# An antibody Fv against the charged helices of an OmpH protein

The starting design is an antibody Fv that sits across a helical surface of an OmpH family outer membrane protein from Gemmatimonadota. All structures and binding effects described here are computed, and none has been measured in a laboratory.

Target sequence: MRRKLMLLAGLALAANGGVVAQEGPPRPPPAQQQAQQMQRMQEMNQQMERLAMRMQETNRWMEQNRSQQQFREIGRQMEQACDRVREMQRQMEQIQKSPDMLKDQNQEREQKRLQEFDKLQERLRTMTREMEQANESLRVLIGQP

Starting design: VH: QVQLQESGAEVMKPGASVKISCKATGYTFTDFFMEWMKQRPGGGLEYIGEIFPDNGLTYYNEKFKGKATFTADTSSNTAYMQLSSLTSEDSAVYYCARDLGYFDYWGQGTTLTVSS VL: DIELTQSPATLSVTPGDSVSLSCRASQSIDDKLHWYQQKSHEPPRLLIKYAIELNSGIPSRFSGSGSGTDFTLSINSVETEDFGMYFCGQKRGGKATFGGGTKLEIK

Structure prediction before any mutation:
Amino acid sequence: MRRKLMLLAGLALAANGGVVAQEGPPRPPPAQQQAQQMQRMQEMNQQMERLAMRMQETNRWMEQNRSQQQFREIGRQMEQACDRVREMQRQMEQIQKSPDMLKDQNQEREQKRLQEFDKLQERLRTMTREMEQANESLRVLIGQP
Amino acid sequence: QVQLQESGAEVMKPGASVKISCKATGYTFTDFFMEWMKQRPGGGLEYIGEIFPDNGLTYYNEKFKGKATFTADTSSNTAYMQLSSLTSEDSAVYYCARDLGYFDYWGQGTTLTVSS
Amino acid sequence: DIELTQSPATLSVTPGDSVSLSCRASQSIDDKLHWYQQKSHEPPRLLIKYAIELNSGIPSRFSGSGSGTDFTLSINSVETEDFGMYFCGQKRGGKATFGGGTKLEIK
Repeated sequence: MRRKLMLLAGLALAANGGVVAQEGPPRPPPAQQQAQQMQRMQEMNQQMERLAMRMQETNRWMEQNRSQQQFREIGRQMEQACDRVREMQRQMEQIQKSPDMLKDQNQEREQKRLQEFDKLQERLRTMTREMEQANESLRVLIGQP
Repeated sequence: QVQLQESGAEVMKPGASVKISCKATGYTFTDFFMEWMKQRPGGGLEYIGEIFPDNGLTYYNEKFKGKATFTADTSSNTAYMQLSSLTSEDSAVYYCARDLGYFDYWGQGTTLTVSS
Repeated sequence: DIELTQSPATLSVTPGDSVSLSCRASQSIDDKLHWYQQKSHEPPRLLIKYAIELNSGIPSRFSGSGSGTDFTLSINSVETEDFGMYFCGQKRGGKATFGGGTKLEIK
């Protein structure tokens, strides 16, 4: 019963999208998966660009209003951290554009690599949200309107 | 489709002031710095400064402090640069551009001629 | 301020030639160098961002390389529409600076 159910879950979804999402289920065709990943990458790039502009704005504000040196250093370090995440995002984009970087002849290993790539992308998005919140806290601390 | 549309060419006398506009379409105007550059004939590009339209925060290259003044009107998605006390050294093409750490979209340029 | 020095000032070539343009920064800017093309009577156009990344819509005959202080723009098999001015630019610390430009002209 269990083995039969797991096999049905894995097989039923190869071409038509899933009835059951079990370990090893069929995934969308590789071209559709790549298109979805590219859209997520573009959305992530836009989010990072907006964050970078808000951090630059905060740092400009601190310079003009002569905020305490410690706050200006925090802002500078936050901008550098944002640059590092943007660099990681650019590397993720290069990996996605390489047709063989995530391929594996073993289908289970290939699916695992695709899953871990998606998880890494989501974790970078979470880091970006936390950095946005950190910049908002800094704005409050320095009295920026 | 992102587009930056600048106001038309200006011919001015020394000592006058001029206001150049840059209308943004195709993106959220308040999310990005708007940049201003100067280019003399046959010359390179020179950075004037920037404005953040959301709150009007400005930065000016020291060379242009007192010369250039930036404003933005978020109801019309238009950035403005005013140049004061014009001299022949102000004759140039002036560009607005959108900033993402690099300048991905540029206005068509506004030619300013200052002559007696 | 970060100074960008471009060389050569002028490149005279025949369509079909391959060329390289140099940009040197006065201090490290990591990968934060961008290349712009400006044809006669036109605004600058972004070609390459972050030293190596081709901007959307730019032909693949353009490529960039380098990091730190030394950067190169390469054009493989120059076409007639490629003649014009090329500028490198950077905006570290919020103040933009540009190189003096390289004029690519027909021999």

Numbering runs sequentially along each chain, and antibody residues are labeled heavy or light.

The heavy chain covers the target from Glu49 to Gln64. Heavy Phe32, Phe33 and Phe52 lie against the middle of this stretch, while heavy Asp31 and Asp54 form salt bridges with target Arg54, and heavy Glu50 pairs with target Arg60. The light chain mainly meets a second patch, where target Asp83, Glu87 and Arg90 mix negative and positive charge. Each mutant is built on, and compared with, the best design so far, called the baseline.

## Around target Glu57 and Arg60

The first mutant is heavy D31I/F33Y. Heavy Asp31 rests against target Arg50 besides pairing with Arg54, and heavy Phe33 lies on target Gln56 and Glu57. The pair is predicted to be very damaging, and the antibody can no longer be placed reliably. A lost charge or a crowded hydroxyl could be responsible, but the two effects cannot be separated.

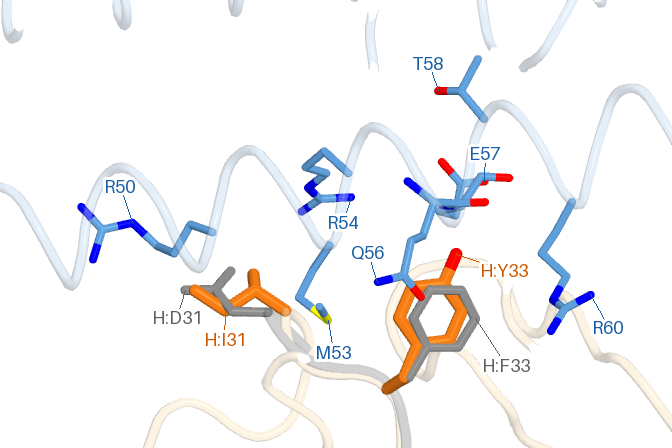
Heavy D31I/F33Y laid onto the earlier design's pose, with old side chains in gray, new ones in orange, and target residues including Arg50, Arg54 and Glu57 in blue. The close-ups each come from a single predicted structure, whose polar contacts are dashed; the discussion ignores those that don't recur across predictions.

Next comes heavy N55H/light Y50D. Heavy Asn55 hydrogen-bonds to target Glu57, and light Tyr50 lies against target Arg90. Predicted affinity falls sharply, with no dependable model of the complex. Histidine may miss the hydrogen bond, or aspartate may be a poor replacement for a broad ring beside arginine.

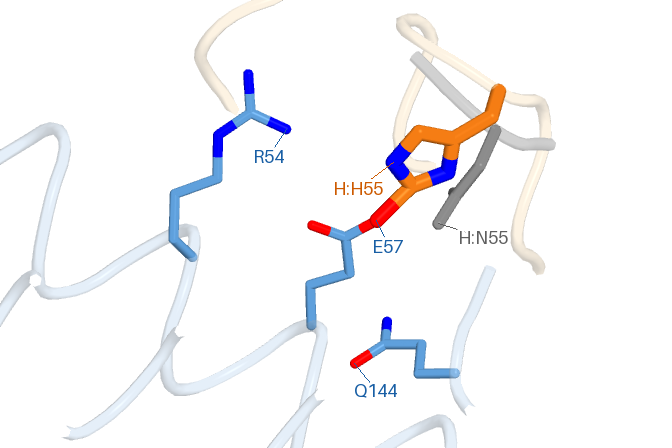
Heavy N55H with target Arg54, Glu57 and Gln144.

Light G93E puts an acid in CDR-L3, where the glycine only grazes target Arg60. This mutant is a poorer predicted binder. Its placement is uncertain, so any explanation is tentative, but the loop may need the small size or backbone freedom of glycine.

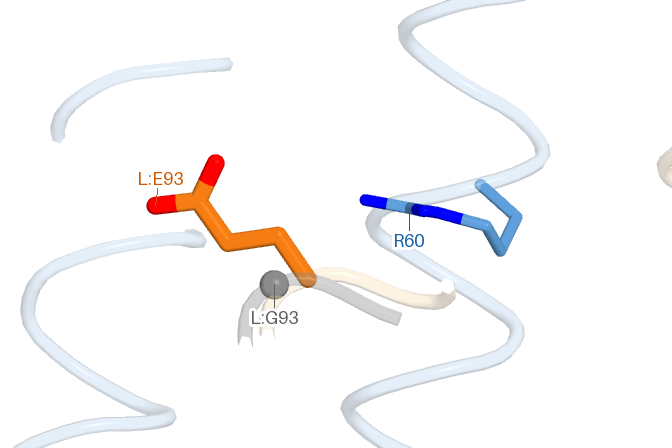
Light G93E with target Arg60.

Heavy F33L changes only the ring that covers target Gln56 and Glu57. The calculation strongly disfavors it and settles on no clear binding geometry. Since leucine is also hydrophobic, the particular size and flat shape of phenylalanine probably matter here.

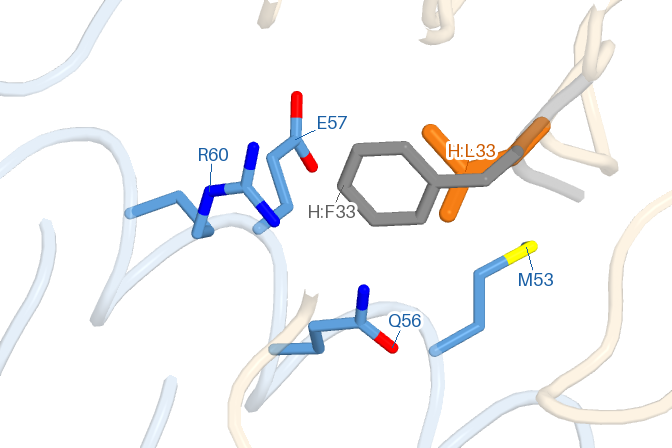
Heavy F33L with target Met53, Gln56, Glu57 and Arg60.

## Around target Arg86, Glu87 and Arg90

Light D31N neutralizes a CDR-L1 aspartate that forms a salt bridge with target Arg90 but also sits near the negative charge of target Glu87. Predicted affinity rises, and the mutant becomes the baseline. Light Asn31 gives up the salt bridge and hydrogen-bonds to target Glu87. An amide can donate a hydrogen bond where a carboxylate is repelled, and that exchange appears to outweigh the lost charge pair.

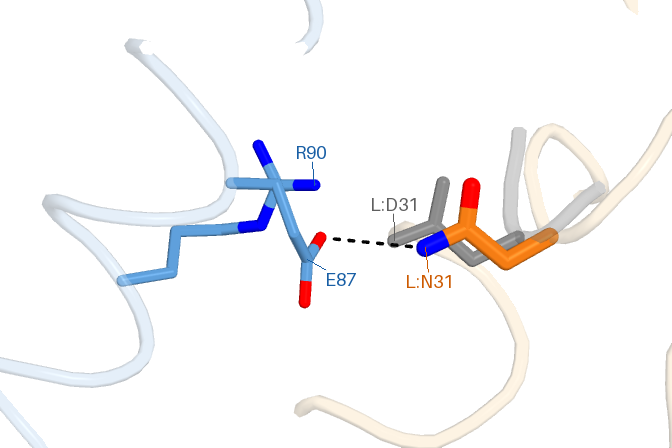
Light D31N with target Glu87 and Arg90.

Light E53D shortens a CDR-L2 acid that lies along target Arg90 and pairs with it, close to target Glu87. The substitution is predicted to be highly damaging. No trustworthy arrangement of the complex emerges, so the contacts cannot explain why so small a change costs so much.

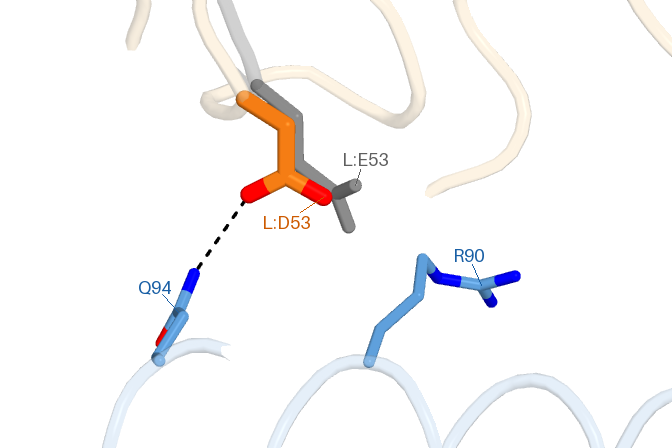
Light E53D with target Arg90 and Gln94.

Heavy D54Q/L100W alters two loops. Heavy Asp54 pairs with target Arg54, while heavy Leu100 touches target Glu49 and makes a backbone hydrogen bond to target Arg86. The result is a much poorer predicted binder whose position is unresolved. Removing the charge, adding a bulky indole, or both could account for it.

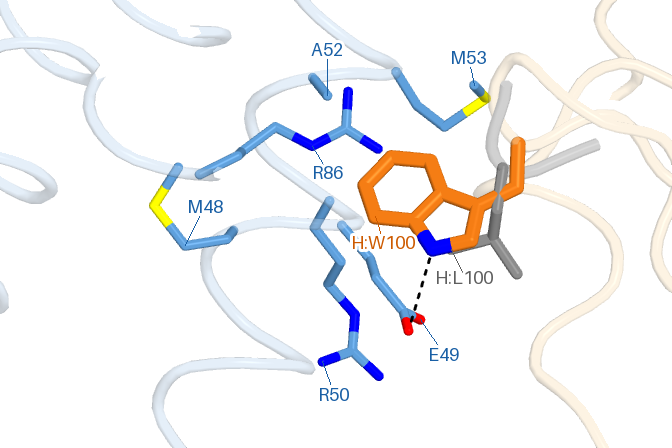
Heavy L100W with nearby target residues, including Glu49, Met53 and Arg86.

Light E53D/R92D shortens the acid facing target Arg90 again, and also reverses the charge of light Arg92, which has no consistent target contact. The combination is favored by the calculation, and both substitutions enter the baseline. Light Asp53 keeps the salt bridge to target Arg90 and is no longer close to Glu87, while light Asp92 finds no regular partner.

Because E53D alone fares badly on the same baseline, R92D makes the difference in this pairing, though its effect alone is unknown. The contacts do not show why. A change in loop shape or overall charge is one possibility.

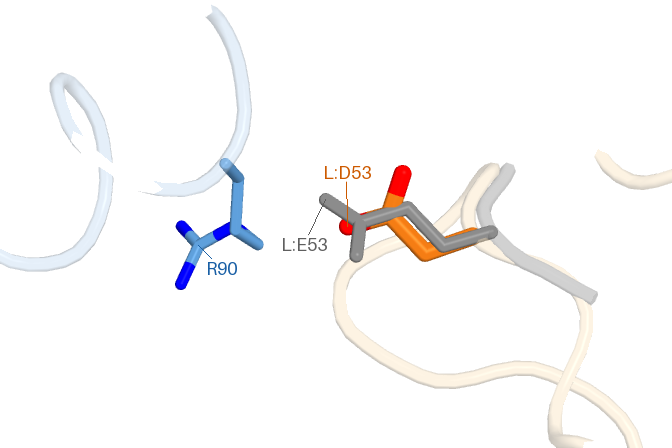
Light E53D with target Arg90.

## The heavy chain along target Glu49 to Glu57

Heavy L100K places a positive charge in CDR-H3, where leucine leans on target Glu49 and bonds through its backbone to target Arg86. The substitution is predicted to be advantageous and is carried forward. Heavy Lys100 preserves both interactions and adds a salt bridge to target Glu49, and heavy Phe33 gains contact with target Met53. Lysine probably suits the site because its carbon chain stands in for leucine while its tip complements the acid.

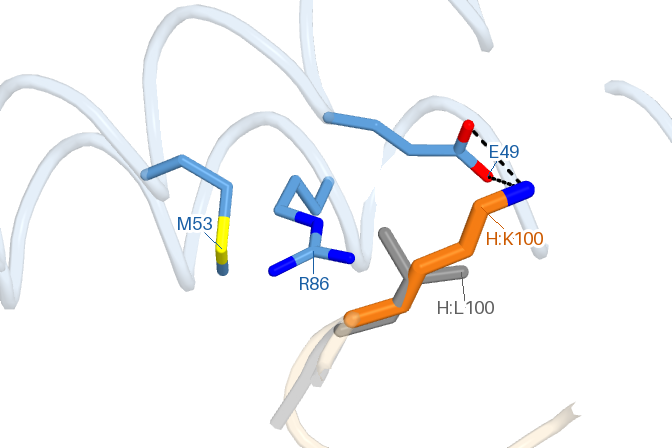
Heavy L100K with target Glu49, Met53 and Arg86.

Heavy F52K brings lysine to CDR-H2, replacing a ring that rests on target Arg54 and Glu57. Predicted affinity falls. Heavy Lys52 does form a salt bridge with target Glu57, but heavy Asp54 loses its own to target Arg54 and ends up near the like charge of Glu57. The backbone hydrogen bond from heavy Thr58 to target Gln64 also disappears. The new charge pair seems too little to repay the lost packing and disturbed loop.

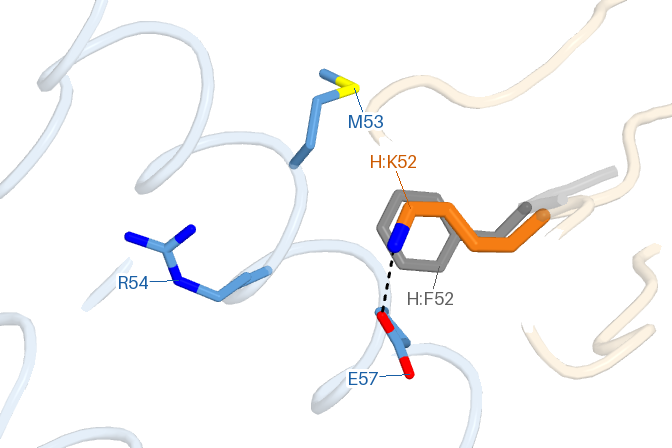
Heavy F52K with target Met53, Arg54 and Glu57.

Heavy F32L trims a CDR-H1 side chain that touches target Glu49 and Met53 in the current baseline. It is strongly disfavored by the calculation. Heavy Leu32 still reaches target Met53 but not Glu49, which suggests that the full ring is needed to span this part of the helix.

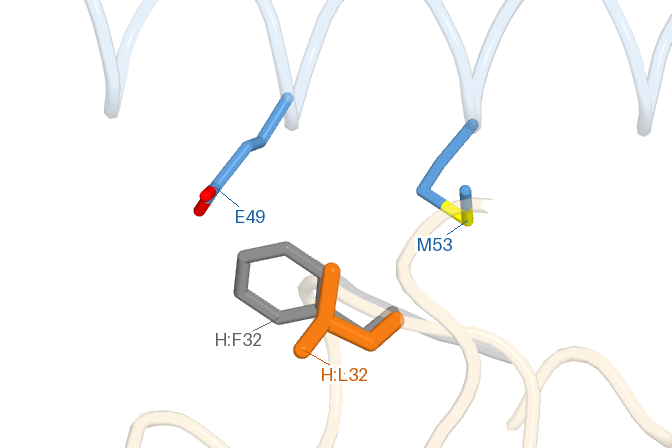
Heavy F32L with target Glu49 and Met53.

Heavy D99W/light Y50Q changes both chains. Heavy Asp99 contacts target Met53 and hydrogen-bonds to Gln56, while light Tyr50 lies on target Arg90. Predicted affinity drops steeply. Heavy Trp99 retains the same partners, but light Gln50 only brushes target Arg90.

Elsewhere, heavy Glu50 loses a hydrogen bond to target Gln56, heavy Lys100 loses its backbone bond to target Arg86, and light Lys32 no longer presses against target Asp83. Heavy Asp31 recovers a salt bridge to target Arg54 that the baseline lacks. These scattered changes suggest a shifted fit, which cannot be assigned to either substitution alone.

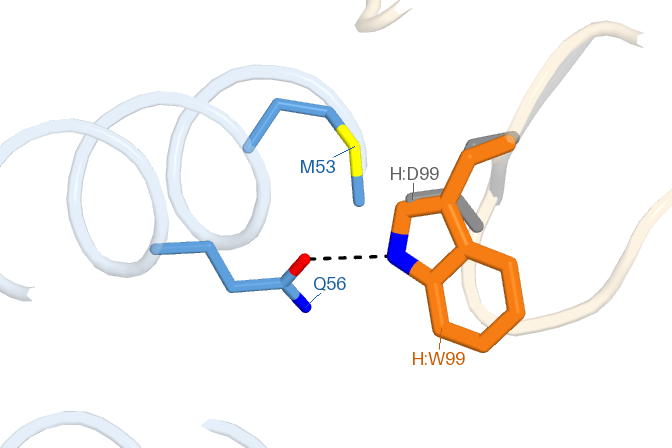
Heavy D99W with target Met53 and Gln56.

Heavy D31M swaps the aspartate resting on target Arg50 for a longer, nonpolar side chain. This is predicted to be damaging. Methionine still touches target Arg50, but neighboring heavy Phe32 loses contact with target Glu49. A small acid may better suit this arginine-rich surface and help keep the adjacent ring in place.

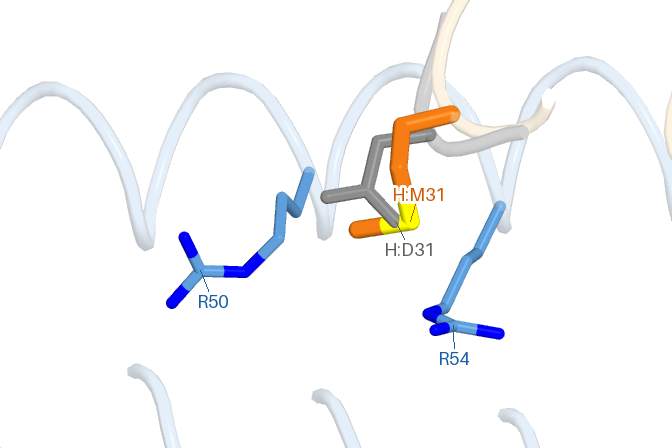
Heavy D31M with target Arg50 and Arg54.

## CDR-H2 and CDR-L3 beside target Arg60

In heavy F52H/light G93T, the original phenylalanine covers target Arg54 and Glu57, and the glycine makes only glancing contact with target Arg60 and Glu79. The mutant is a far poorer predicted binder and cannot be positioned with confidence. Either substitution could be responsible, since both positions have already resisted a different replacement.

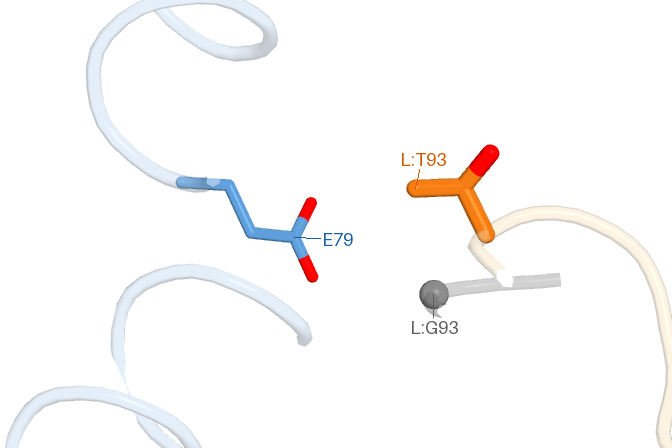
Light G93T laid onto the earlier design's pose, with target Glu79.

Light G94Y adds a large ring to a residue whose backbone hydrogen-bonds to target Arg60. The calculation disfavors it. The bond survives, the tyrosine lies against target Arg60 and Glu63, and heavy Glu50 gains packing against target Arg60. These added contacts do not explain the outcome, although replacing glycine may strain the loop.

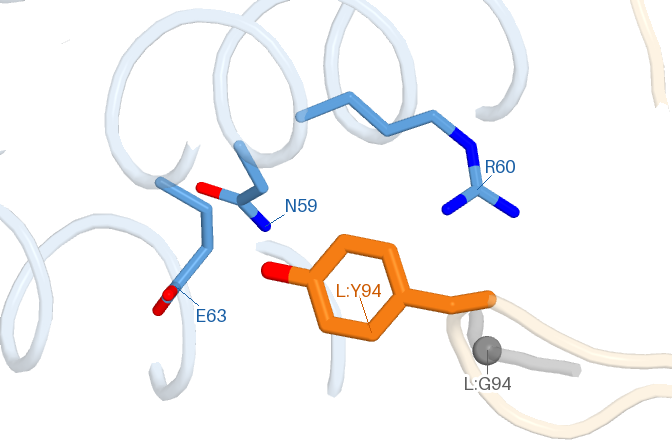
Light G94Y with target Asn59, Arg60 and Glu63.

Heavy Y59F removes the hydroxyl from a ring that sits against target Arg60. The substitution is predicted to be tolerated, with essentially no change, and the baseline keeps tyrosine. Phenylalanine makes the same contact, so the ring probably supplies what this position needs.

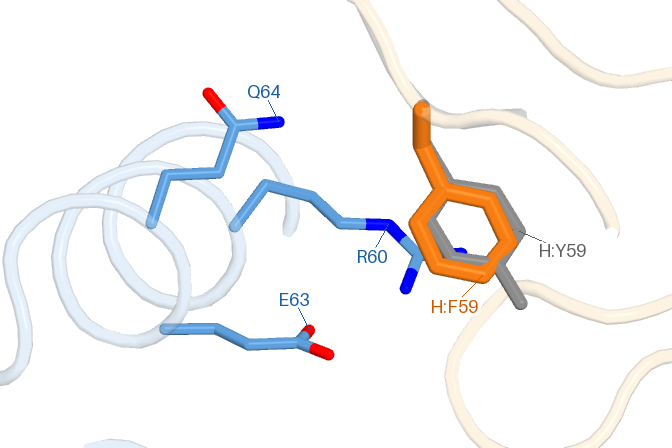
Heavy Y59F with target Arg60, Glu63 and Gln64.

## The whole interface

The best design carries heavy L100K and light D31N/E53D/R92D. It is a far better predicted binder than the starting design, and its interface is modelled with confidence.

Final design: VH: QVQLQESGAEVMKPGASVKISCKATGYTFTDFFMEWMKQRPGGGLEYIGEIFPDNGLTYYNEKFKGKATFTADTSSNTAYMQLSSLTSEDSAVYYCARDKGYFDYWGQGTTLTVSS VL: DIELTQSPATLSVTPGDSVSLSCRASQSIDNKLHWYQQKSHEPPRLLIKYAIDLNSGIPSRFSGSGSGTDFTLSINSVETEDFGMYFCGQKDGGKATFGGGTKLEIK

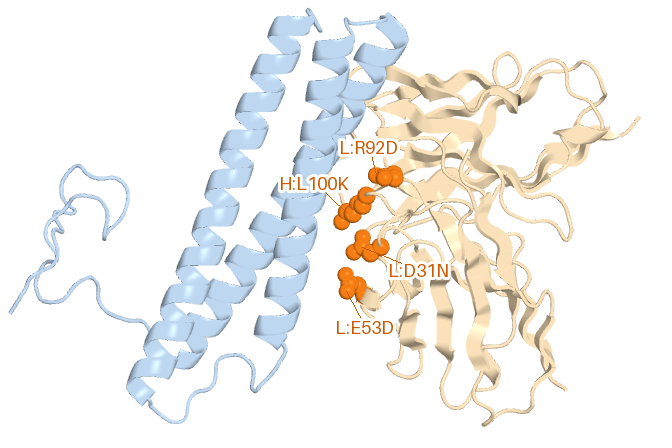
The final complex, with the target in pale blue, the binder in pale orange, and side chains that differ from the start as orange spheres.

The predictions favor an aromatic center, with phenylalanine at heavy 32, 33 and 52 covering the target from Glu49 to Glu57. Heavy 59 accepts either tyrosine or phenylalanine against target Arg60. Light Tyr50 also looks worth keeping beside target Arg90, although it is changed only in double mutants.

Around that center, the favored design matches local charge. Heavy Lys100 meets target Glu49, while heavy Glu50, heavy Asp54 and light Asp53 meet target Arg60, Arg54 and Arg90, respectively. Aspartate is preferred to methionine at heavy 31, and a neutral amide is preferred to an acid at light 31, beside target Glu87. Light Asp53 is favored only together with light Asp92, even though the latter ends up near the like charge of target Asp83.

The calculations argue against replacing the central rings with leucine, trading one for a salt bridge, or adding side chains at light Gly93 and Gly94. They favor a new charge pair where, as at heavy 100, it comes with the existing packing intact.